# Substitutions in a minibinder against 2-dehydropantoate 2-reductase

The target is 2-dehydropantoate 2-reductase.

Target sequence: MTEDFEIKNVWICGVGGVGGYFGGRVAYNIQRFNADELKVFFLARGMHLDQIKKNGLKLLKEDGEKIYCHPTLASKDIQNFPPPDLCLICVKSYDLKPLINTIQNEVSDSTVIIPLMNGIDIYERIRKILKKCVVLPSCVYVGSHIEKPGYVIQTGNPGFFKCGPDPKFPDFNPKPIIDFFEKMNIEMNWQENPYPAIWKKYLLVASFALVSAKTNQTLGEIIESEKSKKVLEEIMEEIVAIAEKHGVKLEDTIIPDTIEFCRDYPEVKPSYARDIEKGKKNEGDLFGGTIIRMGKELGVPTPRTKSIYNEST

Starting binder sequence: SIEDMTREEAEAALAYHQKKYAALNRKYRANGEEFDYLKANPEIAETKDILIRLYDRLAELDAQ

Backbone model:
Amino acid sequence: MTEDFEIKNVWICGVGGVGGYFGGRVAYNIQRFNADELKVFFLARGMHLDQIKKNGLKLLKEDGEKIYCHPTLASKDIQNFPPPDLCLICVKSYDLKPLINTIQNEVSDSTVIIPLMNGIDIYERIRKILKKCVVLPSCVYVGSHIEKPGYVIQTGNPGFFKCGPDPKFPDFNPKPIIDFFEKMNIEMNWQENPYPAIWKKYLLVASFALVSAKTNQTLGEIIESEKSKKVLEEIMEEIVAIAEKHGVKLEDTIIPDTIEFCRDYPEVKPSYARDIEKGKKNEGDLFGGTIIRMGKELGVPTPRTKSIYNEST
Amino acid sequence: SIEDMTREEAEAALAYHQKKYAALNRKYRANGEEFDYLKANPEIAETKDILIRLYDRLAELDAQ
Repeated sequence: MTEDFEIKNVWICGVGGVGGYFGGRVAYNIQRFNADELKVFFLARGMHLDQIKKNGLKLLKEDGEKIYCHPTLASKDIQNFPPPDLCLICVKSYDLKPLINTIQNEVSDSTVIIPLMNGIDIYERIRKILKKCVVLPSCVYVGSHIEKPGYVIQTGNPGFFKCGPDPKFPDFNPKPIIDFFEKMNIEMNWQENPYPAIWKKYLLVASFALVSAKTNQTLGEIIESEKSKKVLEEIMEEIVAIAEKHGVKLEDTIIPDTIEFCRDYPEVKPSYARDIEKGKKNEGDLFGGTIIRMGKELGVPTPRTKSIYNEST
Repeated sequence: SIEDMTREEAEAALAYHQKKYAALNRKYRANGEEFDYLKANPEIAETKDILIRLYDRLAELDAQ
């Protein structure tokens, strides 16, 4: 199976900041390389979809180059797409379950799913519904957002992601996937064990999101406030304790290392905090709910997370 | 005014601001969409807006 696996049809499920960046670059490079056998399909909706259908997706890259990204087809209805060989899932966590319910009967047994989402239970959320396919545990690094319908802006370093083997298929041959992303000029780092990276990214994202949503502080303000920093560290300790019970080995210095990394971004505020402030849909279940549920399942107390999360609900 | 530039002026300004945007982005070293980097760095936000306007001006000139 793996030796005969070819990527011809690619789905981009969700064309927001993440999906627009990675999906847009796939669409753009298919055209540039005259890769006539490769097809890319954007699952999108609303005015954003309308603009993509009319003008293609505009992407302003980190180097200031604007590119026009024309998918093979953009639609709100996956039934217009052929079954995918590769599916990039680029939705917010609250859209994951509905998406998987929608696509589960349209994907093939040989489809490779890569969730470009940052969370410690994304794999398990998918597998509660989707029993077939290969699902590669992953985490993603990109600063991007929709500026206006049909227009995505990338800031910071070039986007990249890390992924590794599906626990159900430990002998998965990643070469077709590696070769595909190399051809698309997209950095993908294959990790024989992806979980340390997944948990490290989540530690940063969830802890600062929870504190910032309560206090309305920037990363720098959290770090410089003795009270807020203590709460942050306690949440981080709860996450690290869950990781240990879950069987994920993290570096002993991960908490101070994460805090030191974030000192370089003192004016930054997590998007979760802004979503809460504006009364928008938010990823609270992923950042707070997941910690509480996993702590309960593994016998790890999460009193700080419980307190701060319940207060924002 | 960007909207009054000749093609030559707009192309020169575009090249300048592309280099500036790239340098700002390398210095900033952003690591994810979870952070609002544009609001945290007004110079990146301003440069991004200038680039959008320059691309719009060049598209307008191309349509003439």

All structures and binding effects described here are computed, and none is measured.

## Round 1: A22V

Binder Ala22, in helix 1, rests against target Asp63. Replacing it with valine is predicted to be harmless, and the starting design remains the incumbent. Val22 meets the same aspartate, so its extra methyl groups appear to find no new partner.

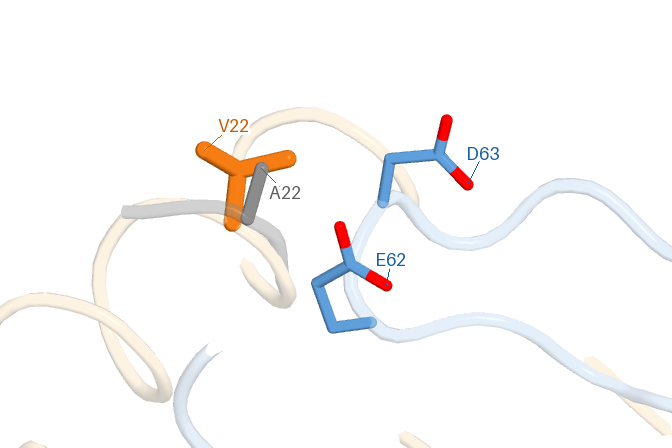
A22V beside target Glu62 and Asp63, with the old side chain in gray, the new one in orange and target residues in blue. Here and below, any dashes link polar atoms that lie close in one sampled model; a bond that most other predictions lack is treated as absent in the text.

## Round 2: Y28F

This substitution removes the hydroxyl from Tyr28, which lies in the binder's loop against target Tyr265. Predicted affinity is higher, and Y28F is carried forward. Phe28 keeps the Tyr265 contact and adds hydrogen bonding from its backbone to target Asn157. Without the hydroxyl, the ring may let the loop settle closer.

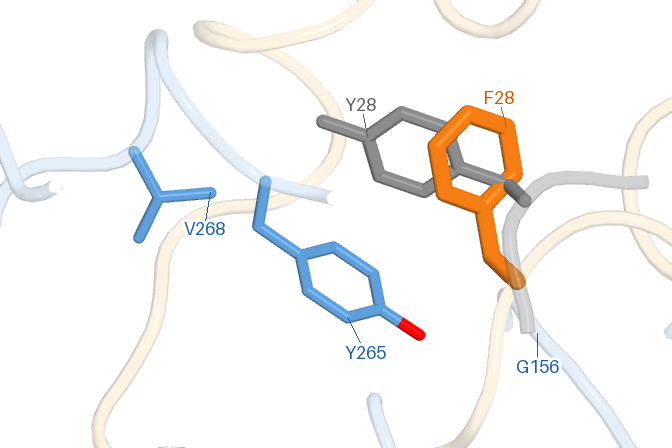
Y28F with target Gly156, Tyr265 and Val268.

## Round 3: N25G and L51P

Binder Asn25, in helix 1, hydrogen-bonds to the backbone of target Glu62 and Gly156 and touches Thr155. Leu51, in helix 2, meets target Leu60. With glycine and proline in their places, the variant greatly underperforms in silico and is dropped. No reliable bound arrangement emerges. Glycine lacks the bonding amide and proline tends to break helices, so either could be responsible.

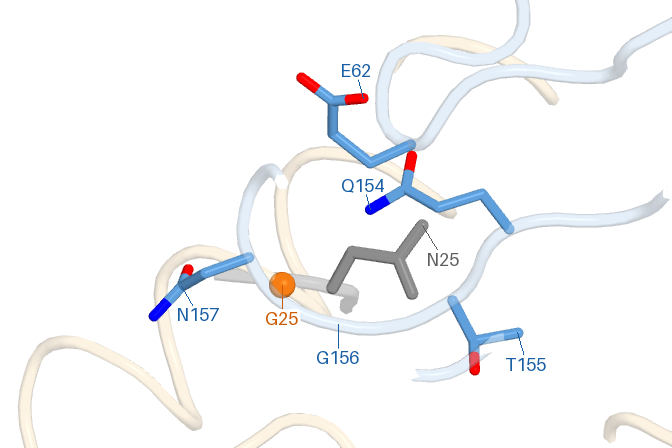
N25G, with the variant laid onto the incumbent's pose, near target Glu62, Gln154, Thr155, Gly156 and Asn157.

## Round 4: Q18E and F28T

Gln18, in binder helix 1, hydrogen-bonds to the backbone of target Gly64, while Phe28 engages target Asn157 and Tyr265. Changing them to glutamate and threonine is computed to be unfavorable, and the incumbent stands. Glu18 still touches Gly64 but loses the hydrogen bond, and Thr28 only grazes target Gly156 and Tyr265. Both losses may contribute.

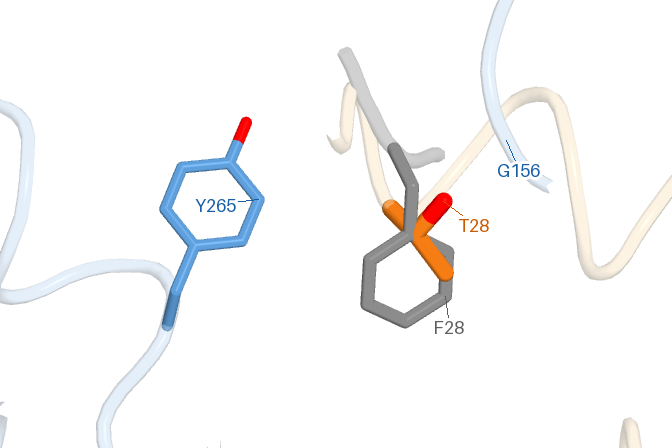
F28T beside target Gly156 and Tyr265.

## Round 5: E33S and A59E

Binder loop residue Glu33 touches target Val18, forms a salt bridge with Lys92 and bonds backbone to backbone with Val142. Ala59, in helix 2, has no lasting target contact. The variant with serine and glutamate at these positions outperforms in silico and becomes the incumbent.

Ser33 retains only the Val142 bond, while Glu59 gains a salt bridge to target Lys66 and a hydrogen bond to Tyr68. These additions plausibly outweigh the lost Lys92 pairing, although neither substitution is tested alone.

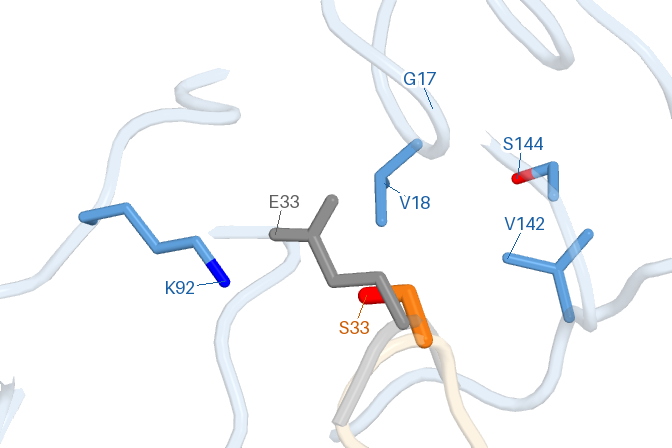
E33S among target Gly17, Val18, Lys92, Val142 and Ser144.

## Round 6: A30Y

Ala30, in the binder's loop, lightly brushes target Tyr141 to Gly143 and Thr155 to Asn157. Tyrosine here leaves predicted affinity about the same and is not retained. Tyr30 hydrogen-bonds to target Lys201 and reaches Leu204, Phe261 and Tyr265. However, binder Asn31 trades its packing against Lys201 and Phe261 for other contacts, and Phe28 loses its backbone bond to target Asn157, so gains and losses may cancel.

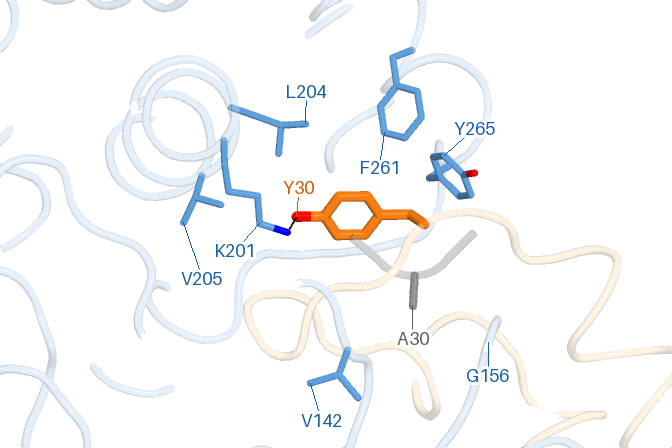
A30Y with target residues including Lys201, Leu204, Phe261 and Tyr265.

## Round 7: Q18K and D36E

Lysine replaces binder Gln18, the partner of target Gly64, and glutamate replaces loop residue Asp36, which forms a salt bridge with target Arg274. The pair is predicted to be harmful and is set aside. The binder adopts a different pose, in which Lys18 pairs with target Glu65 and Glu36 has no persistent partner. Either the new charge or the longer acid could disturb the original fit.

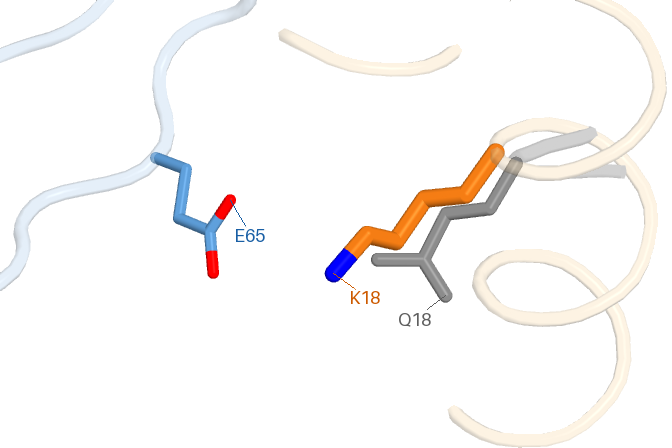
Q18K near target Glu65, with the old binder laid onto the new pose.

## Round 8: N25V and I52V

Valine replaces both binder Asn25, which bridges target Glu62 and Gly156, and Ile52, which leans from helix 2 onto target Glu147 and Tyr151. Predicted affinity is much lower, so neither is kept. The binder docks differently, with Val25 on target Pro158 and Val52 at Asp63. Valine's inability to supply the amide's hydrogen bonds is a possible cause, but I52V may share the blame.

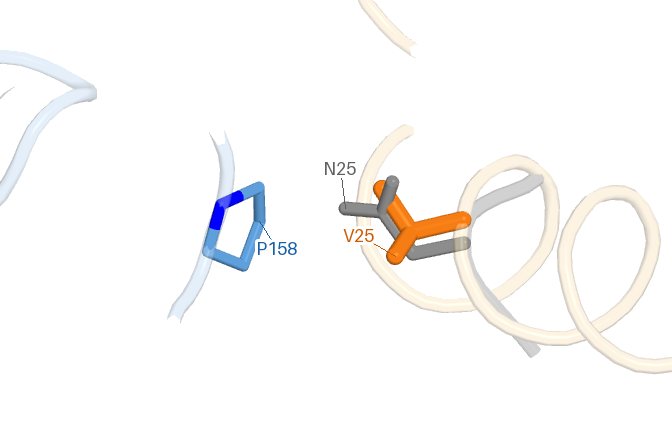
N25V beside target Pro158, with the old binder superimposed on the new pose.

## Round 9: I44L

Ile44, in binder helix 2, makes only glancing contact with target Thr155. Its exchange for leucine is computed to be neutral, leaving the incumbent in place. Leu44 sits more firmly against Thr155, but this small contact seems to add little.

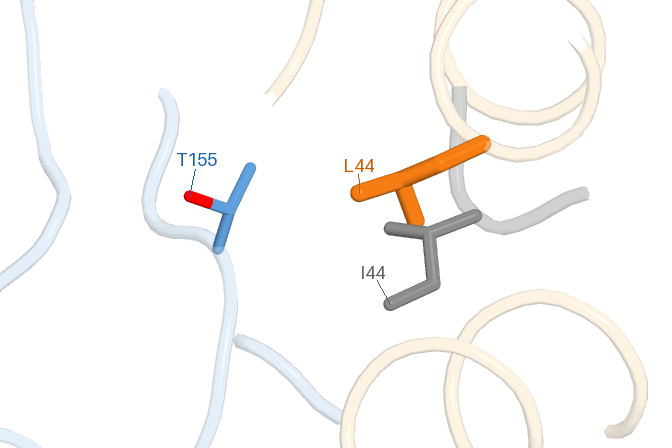
I44L next to target Thr155.

## Round 10: N25Y

Binder Asn25, with its hydrogen bonds to target Glu62 and Gly156, changes alone to tyrosine. The substitution is predicted to be very harmful and is discarded. The pose shifts, Tyr25 lies against target Asn157 and Pro158, and binder Gln18 and Tyr21 lose their bonds to the backbone of target Gly64 and Gln154. A compact amide probably helps seat helix 1, consistent with the large losses in the variants containing Gly25 or Val25.

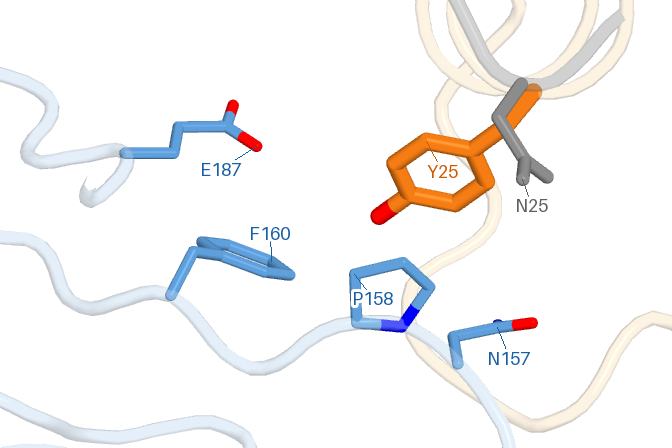
N25Y with target Asn157, Pro158, Phe160 and Glu187, the old binder overlaid on the new pose.

## Round 11: R29A

Arg29, in the binder's loop, hydrogen-bonds through its backbone to target Tyr265. Truncation to alanine is predicted to be harmless, though the incumbent keeps arginine. Ala29 makes the same bond, which may explain why the side chain is dispensable. Neighboring Phe28 and Asn31 lose some target contacts without evident cost.

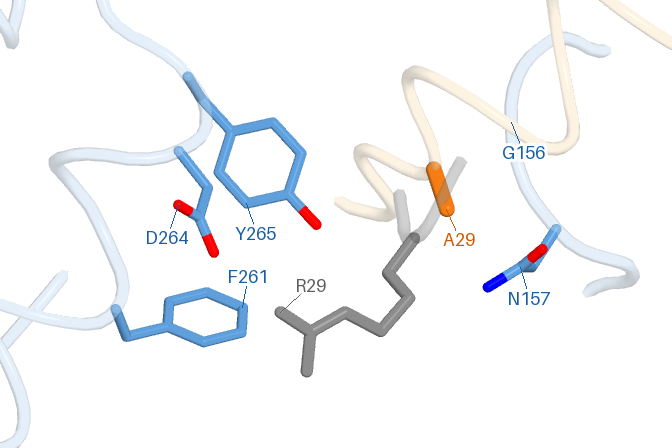
R29A among target Gly156, Asn157, Phe261, Asp264 and Tyr265.

## Round 12: F28Y

A hydroxyl returns to binder Phe28, which touches target Gly156 and Tyr265 and shares a backbone hydrogen bond with Asn157. The variant underperforms in silico, so phenylalanine stays. Tyr28 only skims those residues. Together with rounds 2 and 4, this suggests that the site suits an aromatic ring without a polar tip.

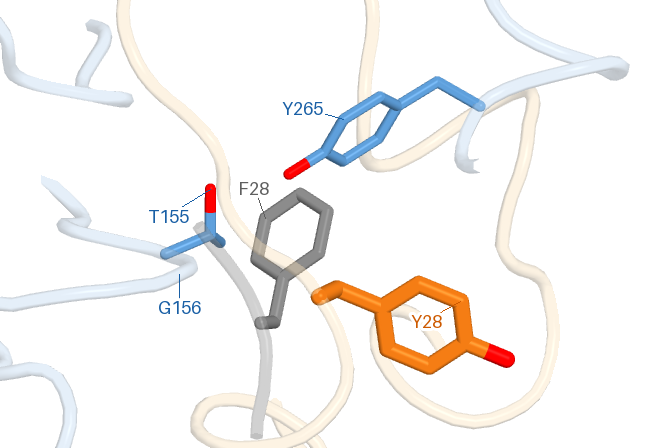
F28Y beside target Thr155, Gly156 and Tyr265.

## Round 13: N31F

Binder loop residue Asn31 contacts target Lys201 and Phe261, with its backbone hydrogen-bonded to the lysine. Phenylalanine here is computed to be favorable and joins the incumbent. Phe31 preserves the backbone bond and nestles among target Leu204, Leu219, Phe261 and Tyr265. This largely hydrophobic patch probably accommodates a nonpolar ring better than an amide.

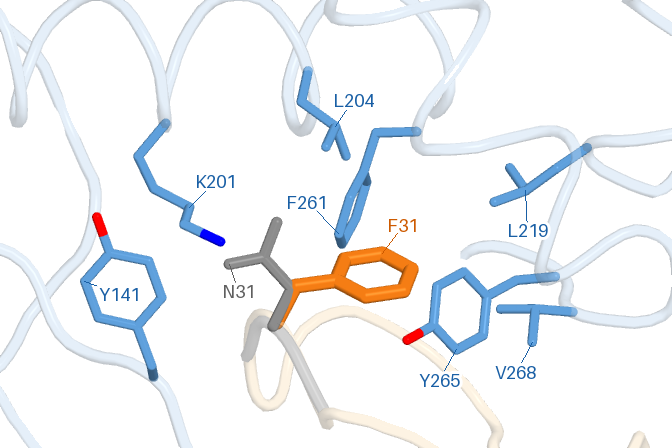
N31F with target residues including Lys201, Leu204, Leu219, Phe261 and Tyr265.

## Round 14: F31N and E34M

Binder Phe31, in that hydrophobic patch, reverts to asparagine. Methionine replaces loop residue Glu34, which hydrogen-bonds to target Asn118, touches Val205 and holds Ser271 through its backbone. Predicted affinity is lower, and the incumbent is unchanged.

Asn31 touches only target Tyr141 and Phe261. Met34 keeps the Ser271 and Val205 contacts and reaches target Phe287, but loses Asn118. Given round 13, the reversion could account for the decline, leaving the effect of E34M uncertain.

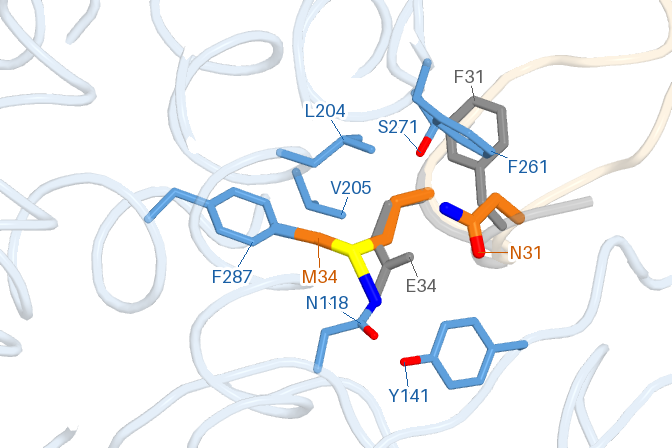
E34M and F31N with target Asn118, Tyr141, Leu204, Val205, Phe261, Ser271 and Phe287.

## Y28F, N31F, E33S and A59E together

The best design in the series is the round 13 variant, which carries these four substitutions. Its predicted affinity is much higher than that of the starting design, and its interface is modelled with confidence.

Final binder sequence: SIEDMTREEAEAALAYHQKKYAALNRKFRAFGSEFDYLKANPEIAETKDILIRLYDRLEELDAQ

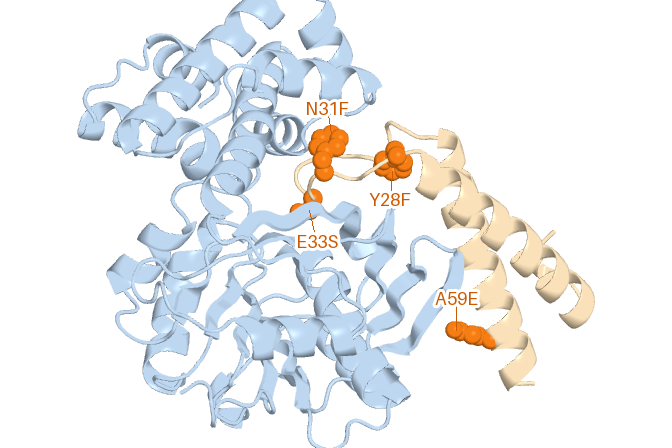
The whole final complex, with the target in pale blue, the binder in pale orange and side chains that differ from the start as orange spheres.

The predictions favor a binder whose loop presents nonpolar aromatic rings: Phe28 against target Tyr265, and Phe31 among target Leu204, Leu219 and Phe261. In helix 1 they favor a small amide at position 25, bonded to the backbone of target Glu62 and Gly156. Single substitutions support all three preferences.

Evidence from paired substitutions is less direct, but is consistent with keeping binder Gln18 at target Gly64, a small Ser33 at Val142, and acids at binder positions 34, 36 and 59 facing target Asn118, Arg274 and Lys66, respectively. Binder Tyr21, Phe35, Lys48 and Tyr55 also carry the modelled interface, although they are never varied.

Binder positions 22, 29, 30 and 44 tolerate the substitutions tried without predicted gain, even where contacts are added. The predictions argue against a hydroxyl on the ring at position 28, a return to the polar amide at position 31 and, most strongly, the replacement of Asn25.